# Mutating a two-helix minibinder against a DUF4411 protein

The starting design is a 68-residue minibinder that lays two helices against a DUF4411 domain-containing protein from Methanobrevibacter.

Target sequence (possibly one domain of the protein): MKYVVDTSTILAGSQYETYEKEFFPNHWGNFNKLIQEEIIVSTPAVQKEIYARDDKFTTWAKENKNMFIPLSQEVIERGNELSKRFPLWYKTGENKKHWADPEIIAFAKINNIILVTQENWNSESTKEEKYKIPTICEKIGAKCHIKDNFHENVKVKGFQCIDLLELIKREELHNITF

Starting binder: MTKEEKLMAQLIIIRDALRATFKELEEAEDAGNDEDAEELREEVRELQIEQSYVGAEYIENQFELQAQ

Backbone model:
């Protein structure tokens, strides 16, 4: 497994999002192949967020239930450490139903893999309670943020935070397959 | 228009054509009109091929815009 994707990345194929499935069916087909190959994975909290929608994405998630990887104790403990390090961020987020952010960030960090999200990196002046996934990732050592131009080196291995467009670029998901 | 805007306009036209062609295909199949249905299936295939090429070009353009 190489990438862990959040709910926003999965939803990017919706009718009103930039990478709408009705416009880009080829790259979504290639995305699903990487899920089948266990290169792209997600977490149980993301699964719960998608199931709460009770729509076509819920059906899709049920068809791909094997992508949602059970959490190790180490991941669970790292998620708890995030609440201690970022208490204002965690307090704001924990009131949200089915909030997956701490779990997916911990999963990516512990497994030393790439987190994919459509959330934007916040500016340096943003208050902690408004931090988004890329900002938390950067503060705990992630190397890449493509959206809003935070980059150190896109060739660095290990824990990273990228957007869907960068995933498409790296895996050439837009390539036409016969 | 920018290259991005031109390509998105093409994608919208192809999407609308696919929607219309799928509707016509469903009607031909329901009516048992096999000759019309086969012609419409070929049109769907041609539109989907065009969609794939325009979609790939749109995404390549997004890479160029991000690099600026």
């Amino acid at each position: 497994m190489k990438y862990v994707v959040d709910t926003s990345t999965i939803l990017a194929g919706s009718q009103y999002e930039t990478y709408e499935k009705e416009f880009f069916p080829n790259h979504w087909g290639n995305f699903n192949k990487l899920i089948q190959e266990e290169i792209i994975v997600s977490t149980p909290a993301v699964q719960k967020e998608i199931y709460a929608r009770d729509d076509k994405f819920t059906t899709w998630a049920k068809e791909n239930k094997n992508m949602f990887i059970p959490l190790s104790q180490e991941v669970i403990e790292r998620g708890n450490e995030l609440s201690k390090r970022f208490p204002l961020w965690y307090k704001t987020g924990e009131n949200k139903k089915h909030w997956a952010d701490p779990e997916i960030i911990a999963f990516a960090k512990i497994n030393n893999i790439i987190l994919v999200t459509q959330e934007n990196w916040n500016s340096e002046s943003t208050k902690e309670e408004k931090y988004k996934i890329p900002t938390i990732c950067e503060k705990i050592g992630a190397k890449c943020h493509i959206k809003d131009n935070f980059h150190e080196n896109v060739k660095v291995k290990g824990f990273q935070c990228i957007d869907l467009l960068e995933l498409i670029k790296r895996e050439e998901l837009h390539n036409i397959t016969f | 228009m920018t290259k991005e805007e031109k390509l998105m306009a093409q994608l919208i036209i192809i999407r609308d054509a696919l929607r219309a062609t799928f509707k016509e295909l469903e009607e031909a199949e329901d009516a048992g009109n096999d000759e019309d249905a086969e012609e419409l299936r070929e049109e769907v295939r041609e539109l989907q091929i065009e969609q794939s090429y325009v979609g790939a070009e749109y995404i390549e353009n997004q890479f160029e815009l991000q690099a600026q």

The binder's first helix gathers M8, L11, I12 and R15 around F23 in a target loop, while binder R19 forms a salt bridge with target E22. The second helix runs from that loop, where its Y58 and I59 meet target F24, across target H174 and I176 to a helical patch around target L165.

All structures here are computed, and every effect on binding is inferred from them rather than measured. Each round mutates the binder and compares it with the reference, the best design so far.

## Round 1: E60→Q

E60, on the second helix, rests against target H174 and hydrogen-bonds to it. What happens when the acid becomes an amide?

Prediction: The variant is expected to bind about as well as the reference, so E60 stays. Q60 only grazes the histidine, which suggests that the hydrogen bond contributes little here.

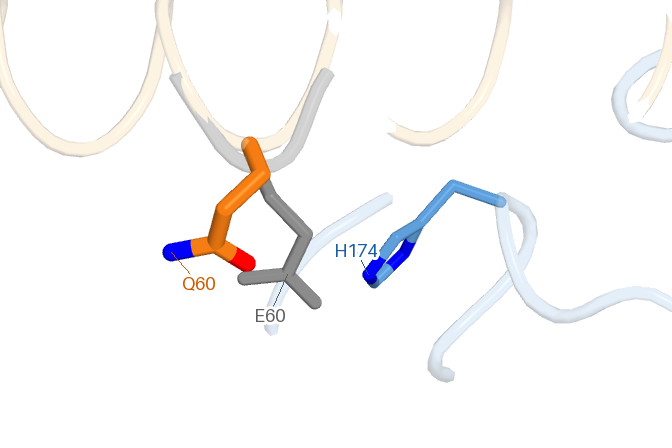
E60→Q beside target H174, with the old side chain in gray, the new one in orange and target residues in blue. Only one of the repeated predictions is pictured each time, with dashes for its possible hydrogen bonds; the text goes by what most predictions agree on, which may be fewer bonds.

## Round 2: I12→M

I12 is one of the first-helix side chains surrounding target F23. How does a longer, unbranched methionine compare?

Prediction: No real change in affinity is expected, and I12 is kept. M12 leans on the same ring, so either nonpolar shape seems to serve.

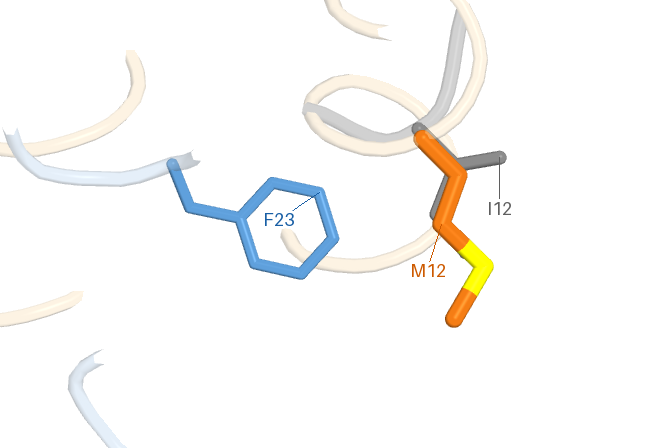
I12→M next to target F23.

## Round 3: Y58→D

Y58 lies against target F24 from the second helix. What does a short, charged aspartate do in its place?

Prediction: This design is expected to be a weaker binder and is dropped. It cannot be placed reliably on the target, so its contacts are unknown. Aspartate probably leaves F24 uncovered and brings a charge to a greasy surface.

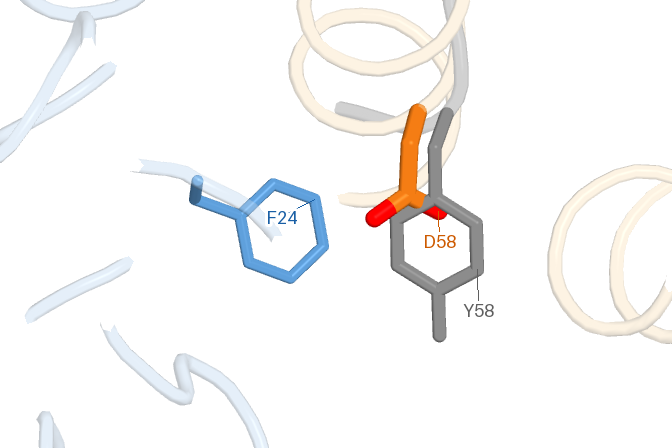
Y58→D near target F24, with the variant overlaid on the reference pose.

## Round 4: I12→D and Y53→E

I12 touches target F23, and Y53 touches target I176. How does the binder fare with acids at both sites?

Prediction: A weaker binder is expected, and neither mutation is kept. The modelled placement is again uncertain. Both changes trade a hydrophobic contact for a charge, and this round cannot apportion the blame.

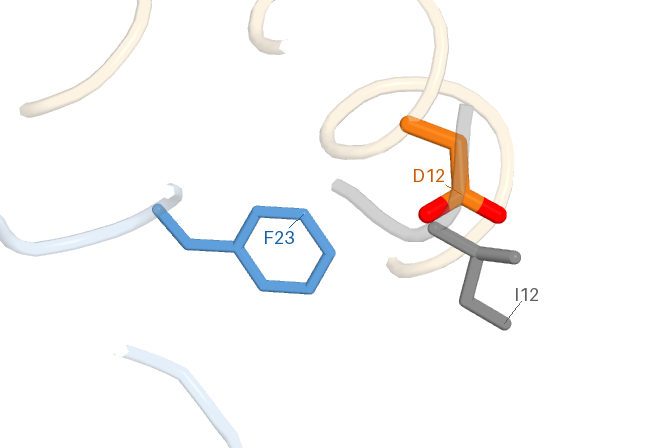
I12→D beside target F23.

## Round 5: Q51→S and A56→S

Q51 hydrogen-bonds to the backbone of target E22 and rests on target P25, while A56 sits against target H174. What comes of making both serine?

Prediction: Binding is expected to stay about level, and the reference is unchanged. S51 hydrogen-bonds to the target backbone at F23, and S56 does so at H174. Binder S52 leaves target I176 and, along with binder I49, meets target F178. The gains and losses apparently cancel.

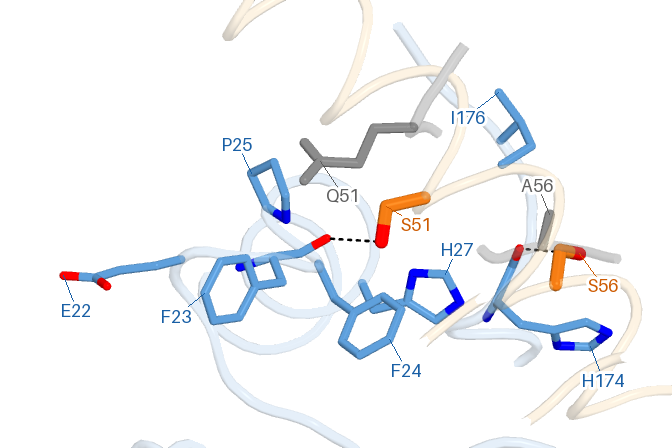
Q51→S and A56→S among target residues including E22, F23, P25 and H174.

## Round 6: I12→G and Y58→M

I12 and Y58 cover the target's neighboring rings, F23 and F24. What is the effect of removing one side chain and making the other a flexible methionine?

Prediction: The pair is expected to make a weaker binder and is discarded. No trustworthy arrangement of the complex emerges. Glycine offers no packing and tends to loosen helices, and methionine lacks tyrosine's flat face. Either could be responsible.

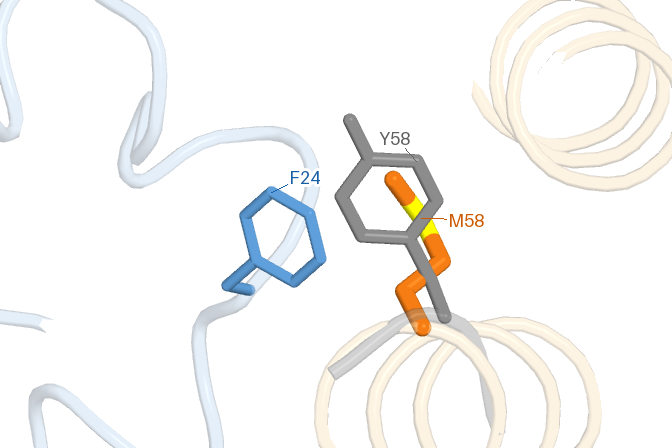
Y58→M near target F24, with the variant superimposed on the reference pose.

## Round 7: Q62→L

Q62, toward the end of the second helix, lies against target L165. How does a nonpolar leucine compare?

Prediction: The variant is expected to be a much stronger binder and becomes the reference. L62 keeps the contact with L165 and also reaches target Y19. It likely fills a hydrophobic space between these two stretches of the target, without the cost of burying a polar amide.

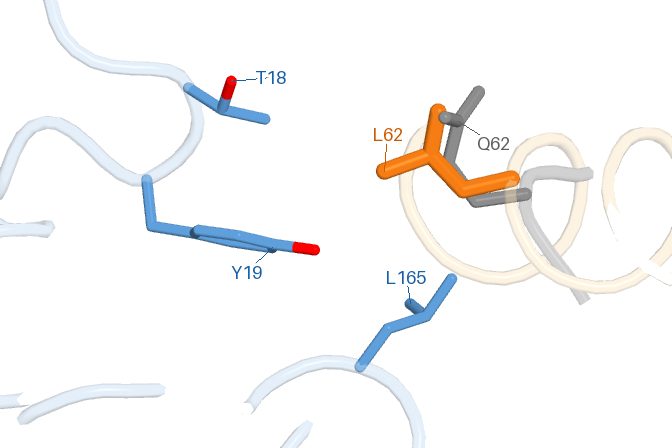
Q62→L with target T18, Y19 and L165.

## Round 8: Y53→E

Y53 leans on target I176. What does glutamate do here without an accompanying mutation?

Prediction: The result is expected to be a weaker binder than the reference, so Y53 remains. E53 finds no lasting partner. Binder S52 gains a hydrogen bond to target N26, and target Y19 now touches binder I59 instead of L62. Losing the ring's cover over I176 is the likely cost, and may have contributed in round 4 too.

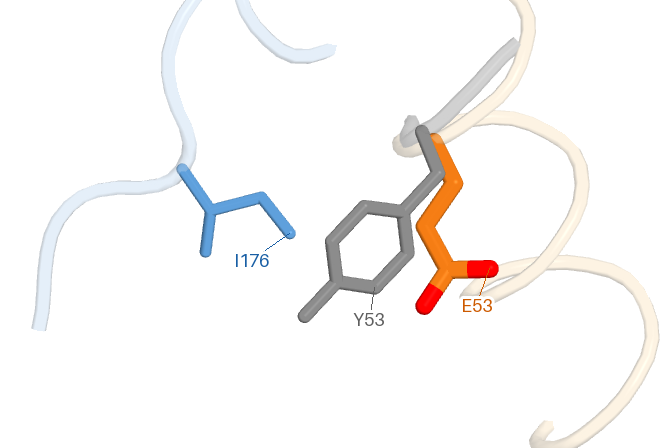
Y53→E next to target I176.

## Round 9: L62→F

L62 sits between target Y19 and L165. How does the site respond to a larger, aromatic side chain?

Prediction: A much weaker binder is expected, and leucine stays. F62 still touches L165 but meets target T18 in place of Y19. Since both glutamine and phenylalanine trail leucine, the site seems to need the right shape as well as nonpolar character.

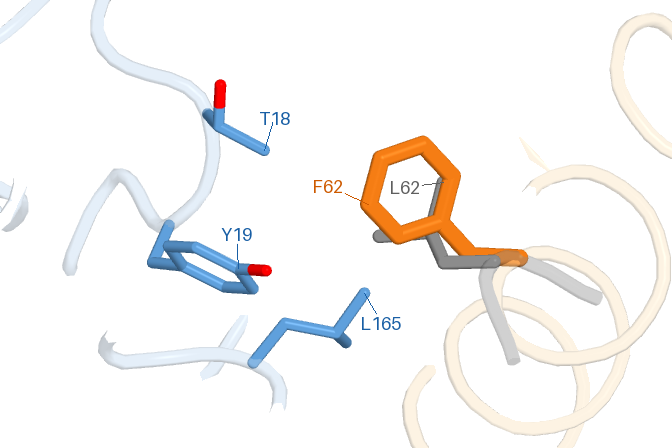
L62→F among target T18, Y19 and L165.

## Round 10: I49→E

I49, on the second helix, only brushes target F178. Does a charge there make a difference?

Prediction: Affinity is expected to be essentially unchanged, and the mutation is not adopted. E49 lies more fully against F178. This is the target's last residue, so the contact may be too exposed to matter much.

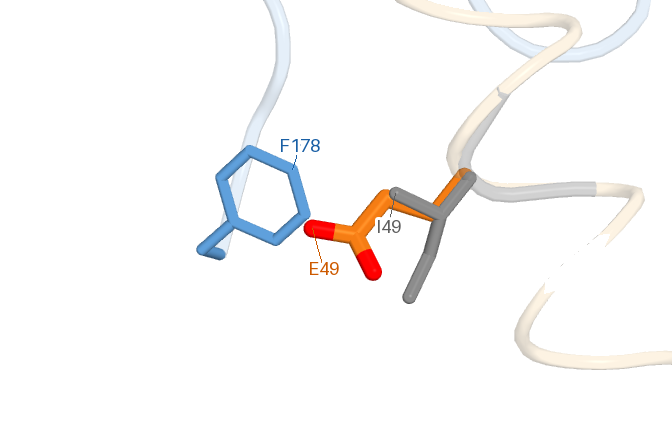
I49→E beside target F178.

## Round 11: E60→N and Q66→A

In the current reference, E60 rests on target H174 and Q66 on target L165. What follows from shortening both?

Prediction: This variant is expected to be neither a stronger nor a weaker binder, and the reference holds. N60 hydrogen-bonds to H174, while A66 just skims target K147, D148 and L165. Unless the two changes offset each other, glutamine at 66 adds little.

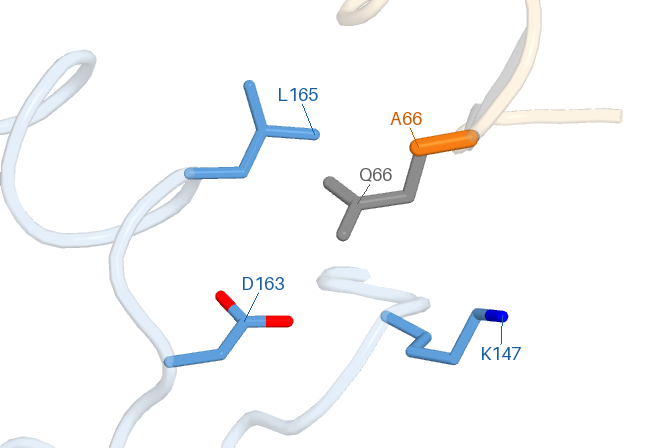
Q66→A near target K147, D163 and L165.

## Round 12: Q10→K and Q66→R

Q10, on the first helix, has no consistent contact with the target, while Q66 touches target L165. What does a positive charge at each position do?

Prediction: The design is expected to be a stronger binder, and both mutations enter the reference. K10 remains without a partner. R66 keeps the L165 contact and forms a salt bridge with target D163. Arginine suits such a spot, with a hydrocarbon stem for the leucine and a charged tip for the acid. That makes it the likelier source of the gain, though neither mutation is tested alone.

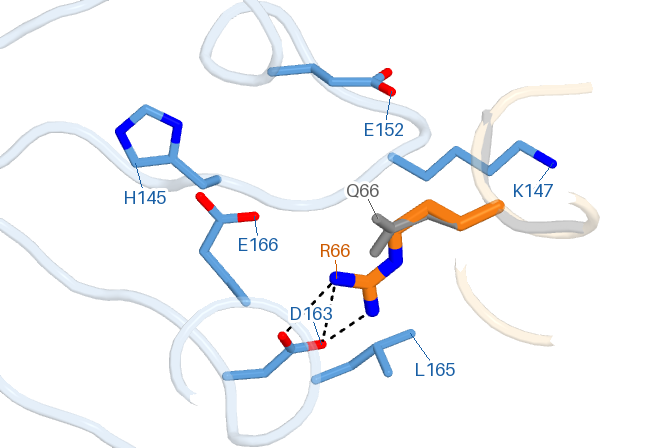
Q66→R among target residues including K147, D163, L165 and E166.

## Round 13: S52→D

S52, midway along the second helix, touches target I176. How does aspartate compare?

Prediction: Here a stronger binder is expected, and D52 is carried forward. It rests against target N26 rather than I176. A polar asparagine is a plausible neighbor for an acid, but no hydrogen bond or salt bridge appears, so the contacts do not fully explain the gain.

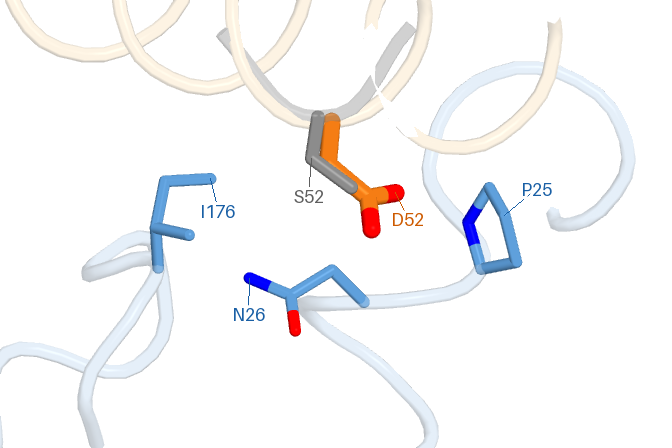
S52→D with target P25, N26 and I176.

## Round 14: E46→S

E46 lies on the second helix with no regular partner on the target. Does replacing it with serine matter?

Prediction: The expected affinity is about the same, so E46 is retained. S46 is also out of contact, consistent with a position outside the interface.

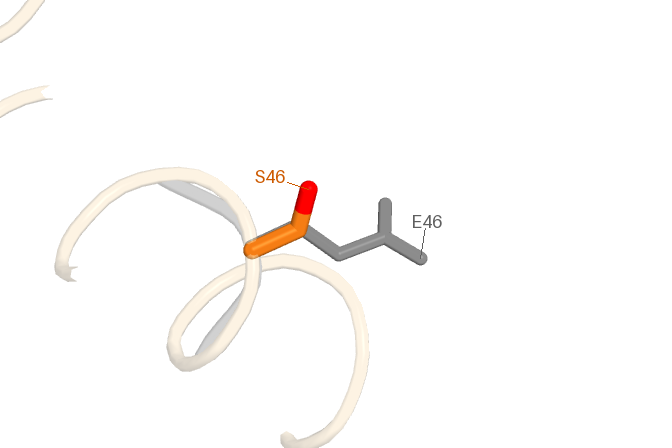
E46→S, with no target residue near enough to be drawn.

## Round 15: G55→F and R66→L

G55 sits just within reach of target F24. R66 now lies along target K147 and L165 and pairs with target D163. What happens with hydrophobic side chains at both positions?

Prediction: The variant is expected to be a much weaker binder and is set aside. F55 presses against target F24, H27 and H174, while L66 loses the salt bridge and only grazes target D148 and L165.

The binder also shifts. Its M8 and L11 leave the target's aromatic loop, and its L18 and F22 meet target F23 instead. The new ring may wedge the binder out of position, but its effect cannot be separated from the loss of arginine.

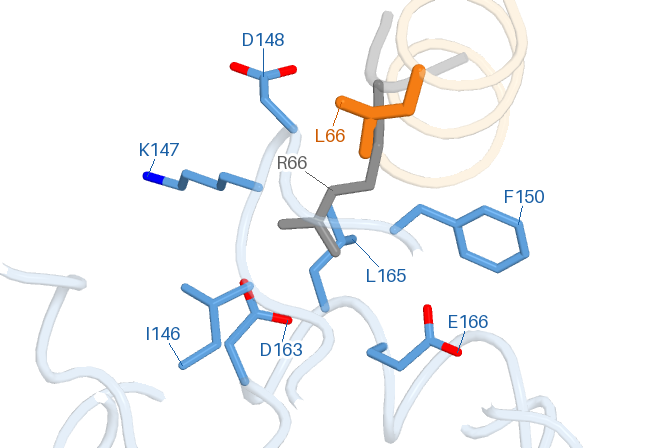
R66→L near target residues including K147, D148, D163 and L165.

## Round 16: E60→Q and R66→Q

E60 hydrogen-bonds to target H174, and R66 spans target K147, D163 and L165. How does the design fare with glutamine at both sites?

Prediction: A far weaker binder is expected, and both original residues stay. Q60 makes only glancing contact with H174, as does Q66 with target I146 and L165. The salt bridge is gone, and binder A56 loses touch with H174. Because E60→Q alone made little difference in round 1, the arginine is the main suspect, although that test used an earlier design.

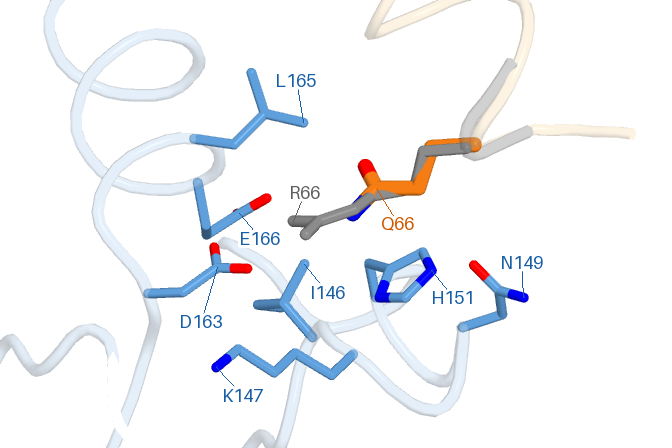
R66→Q among target residues including I146, K147, D163 and L165.

## Round 17: Q51→L

Q51 hydrogen-bonds to the backbone of target E22 and lies against target P25. What does a side chain without polar atoms do here?

Prediction: Binding is expected to be comparable, and Q51 is kept. L51 gives up the hydrogen bond but still rests on P25. Together with round 5, this suggests a tolerant position.

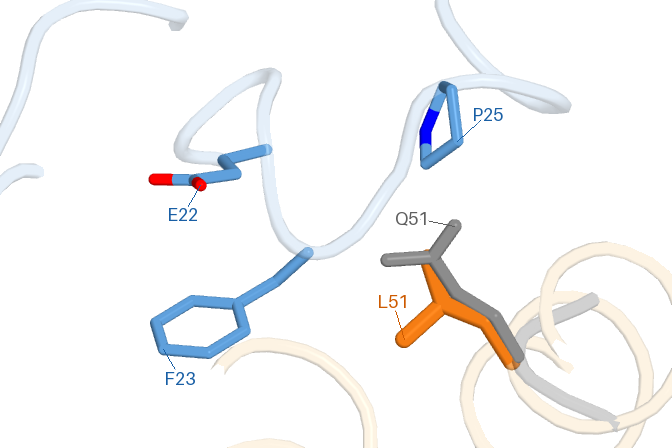
Q51→L beside target E22, F23 and P25.

## The resulting design

The best design is the reference from round 13, carrying Q10→K, S52→D, Q62→L and Q66→R. It is expected to be a much stronger binder than the starting design, and its interface is modelled with confidence.

Final binder: MTKEEKLMAKLIIIRDALRATFKELEEAEDAGNDEDAEELREEVRELQIEQDYVGAEYIENLFELRAQ

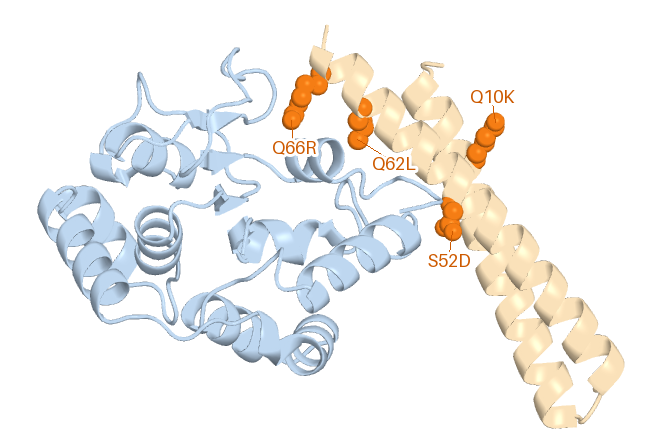
The whole final complex, with the target in pale blue, the binder in pale orange and the side chains that differ from the start as orange spheres.

## What this target wants from a binder

The predictions favor hydrophobic cover over the target's nonpolar side chains. In the binder, that means isoleucine or methionine at 12 for target F23, tyrosine at 58 for target F24, and tyrosine at 53 for target I176. The clearest single gain comes from leucine at 62, between target Y19 and L165. Binder M8, L11, R15, R19, I59 and F63 also line the interface, but are never varied.

Charge is favored at particular spots: aspartate at 52 beside target N26 and, on evidence from paired mutations, arginine at 66 for target D163. Binder positions 46, 49, 51 and 60 look comparatively forgiving.

The predictions argue against acids at 53 or 58 and phenylalanine at 62. With less certainty, since these changes only appear in pairs, they also discourage aspartate or glycine at 12, methionine at 58, a bulky ring at 55 and giving up the arginine at 66.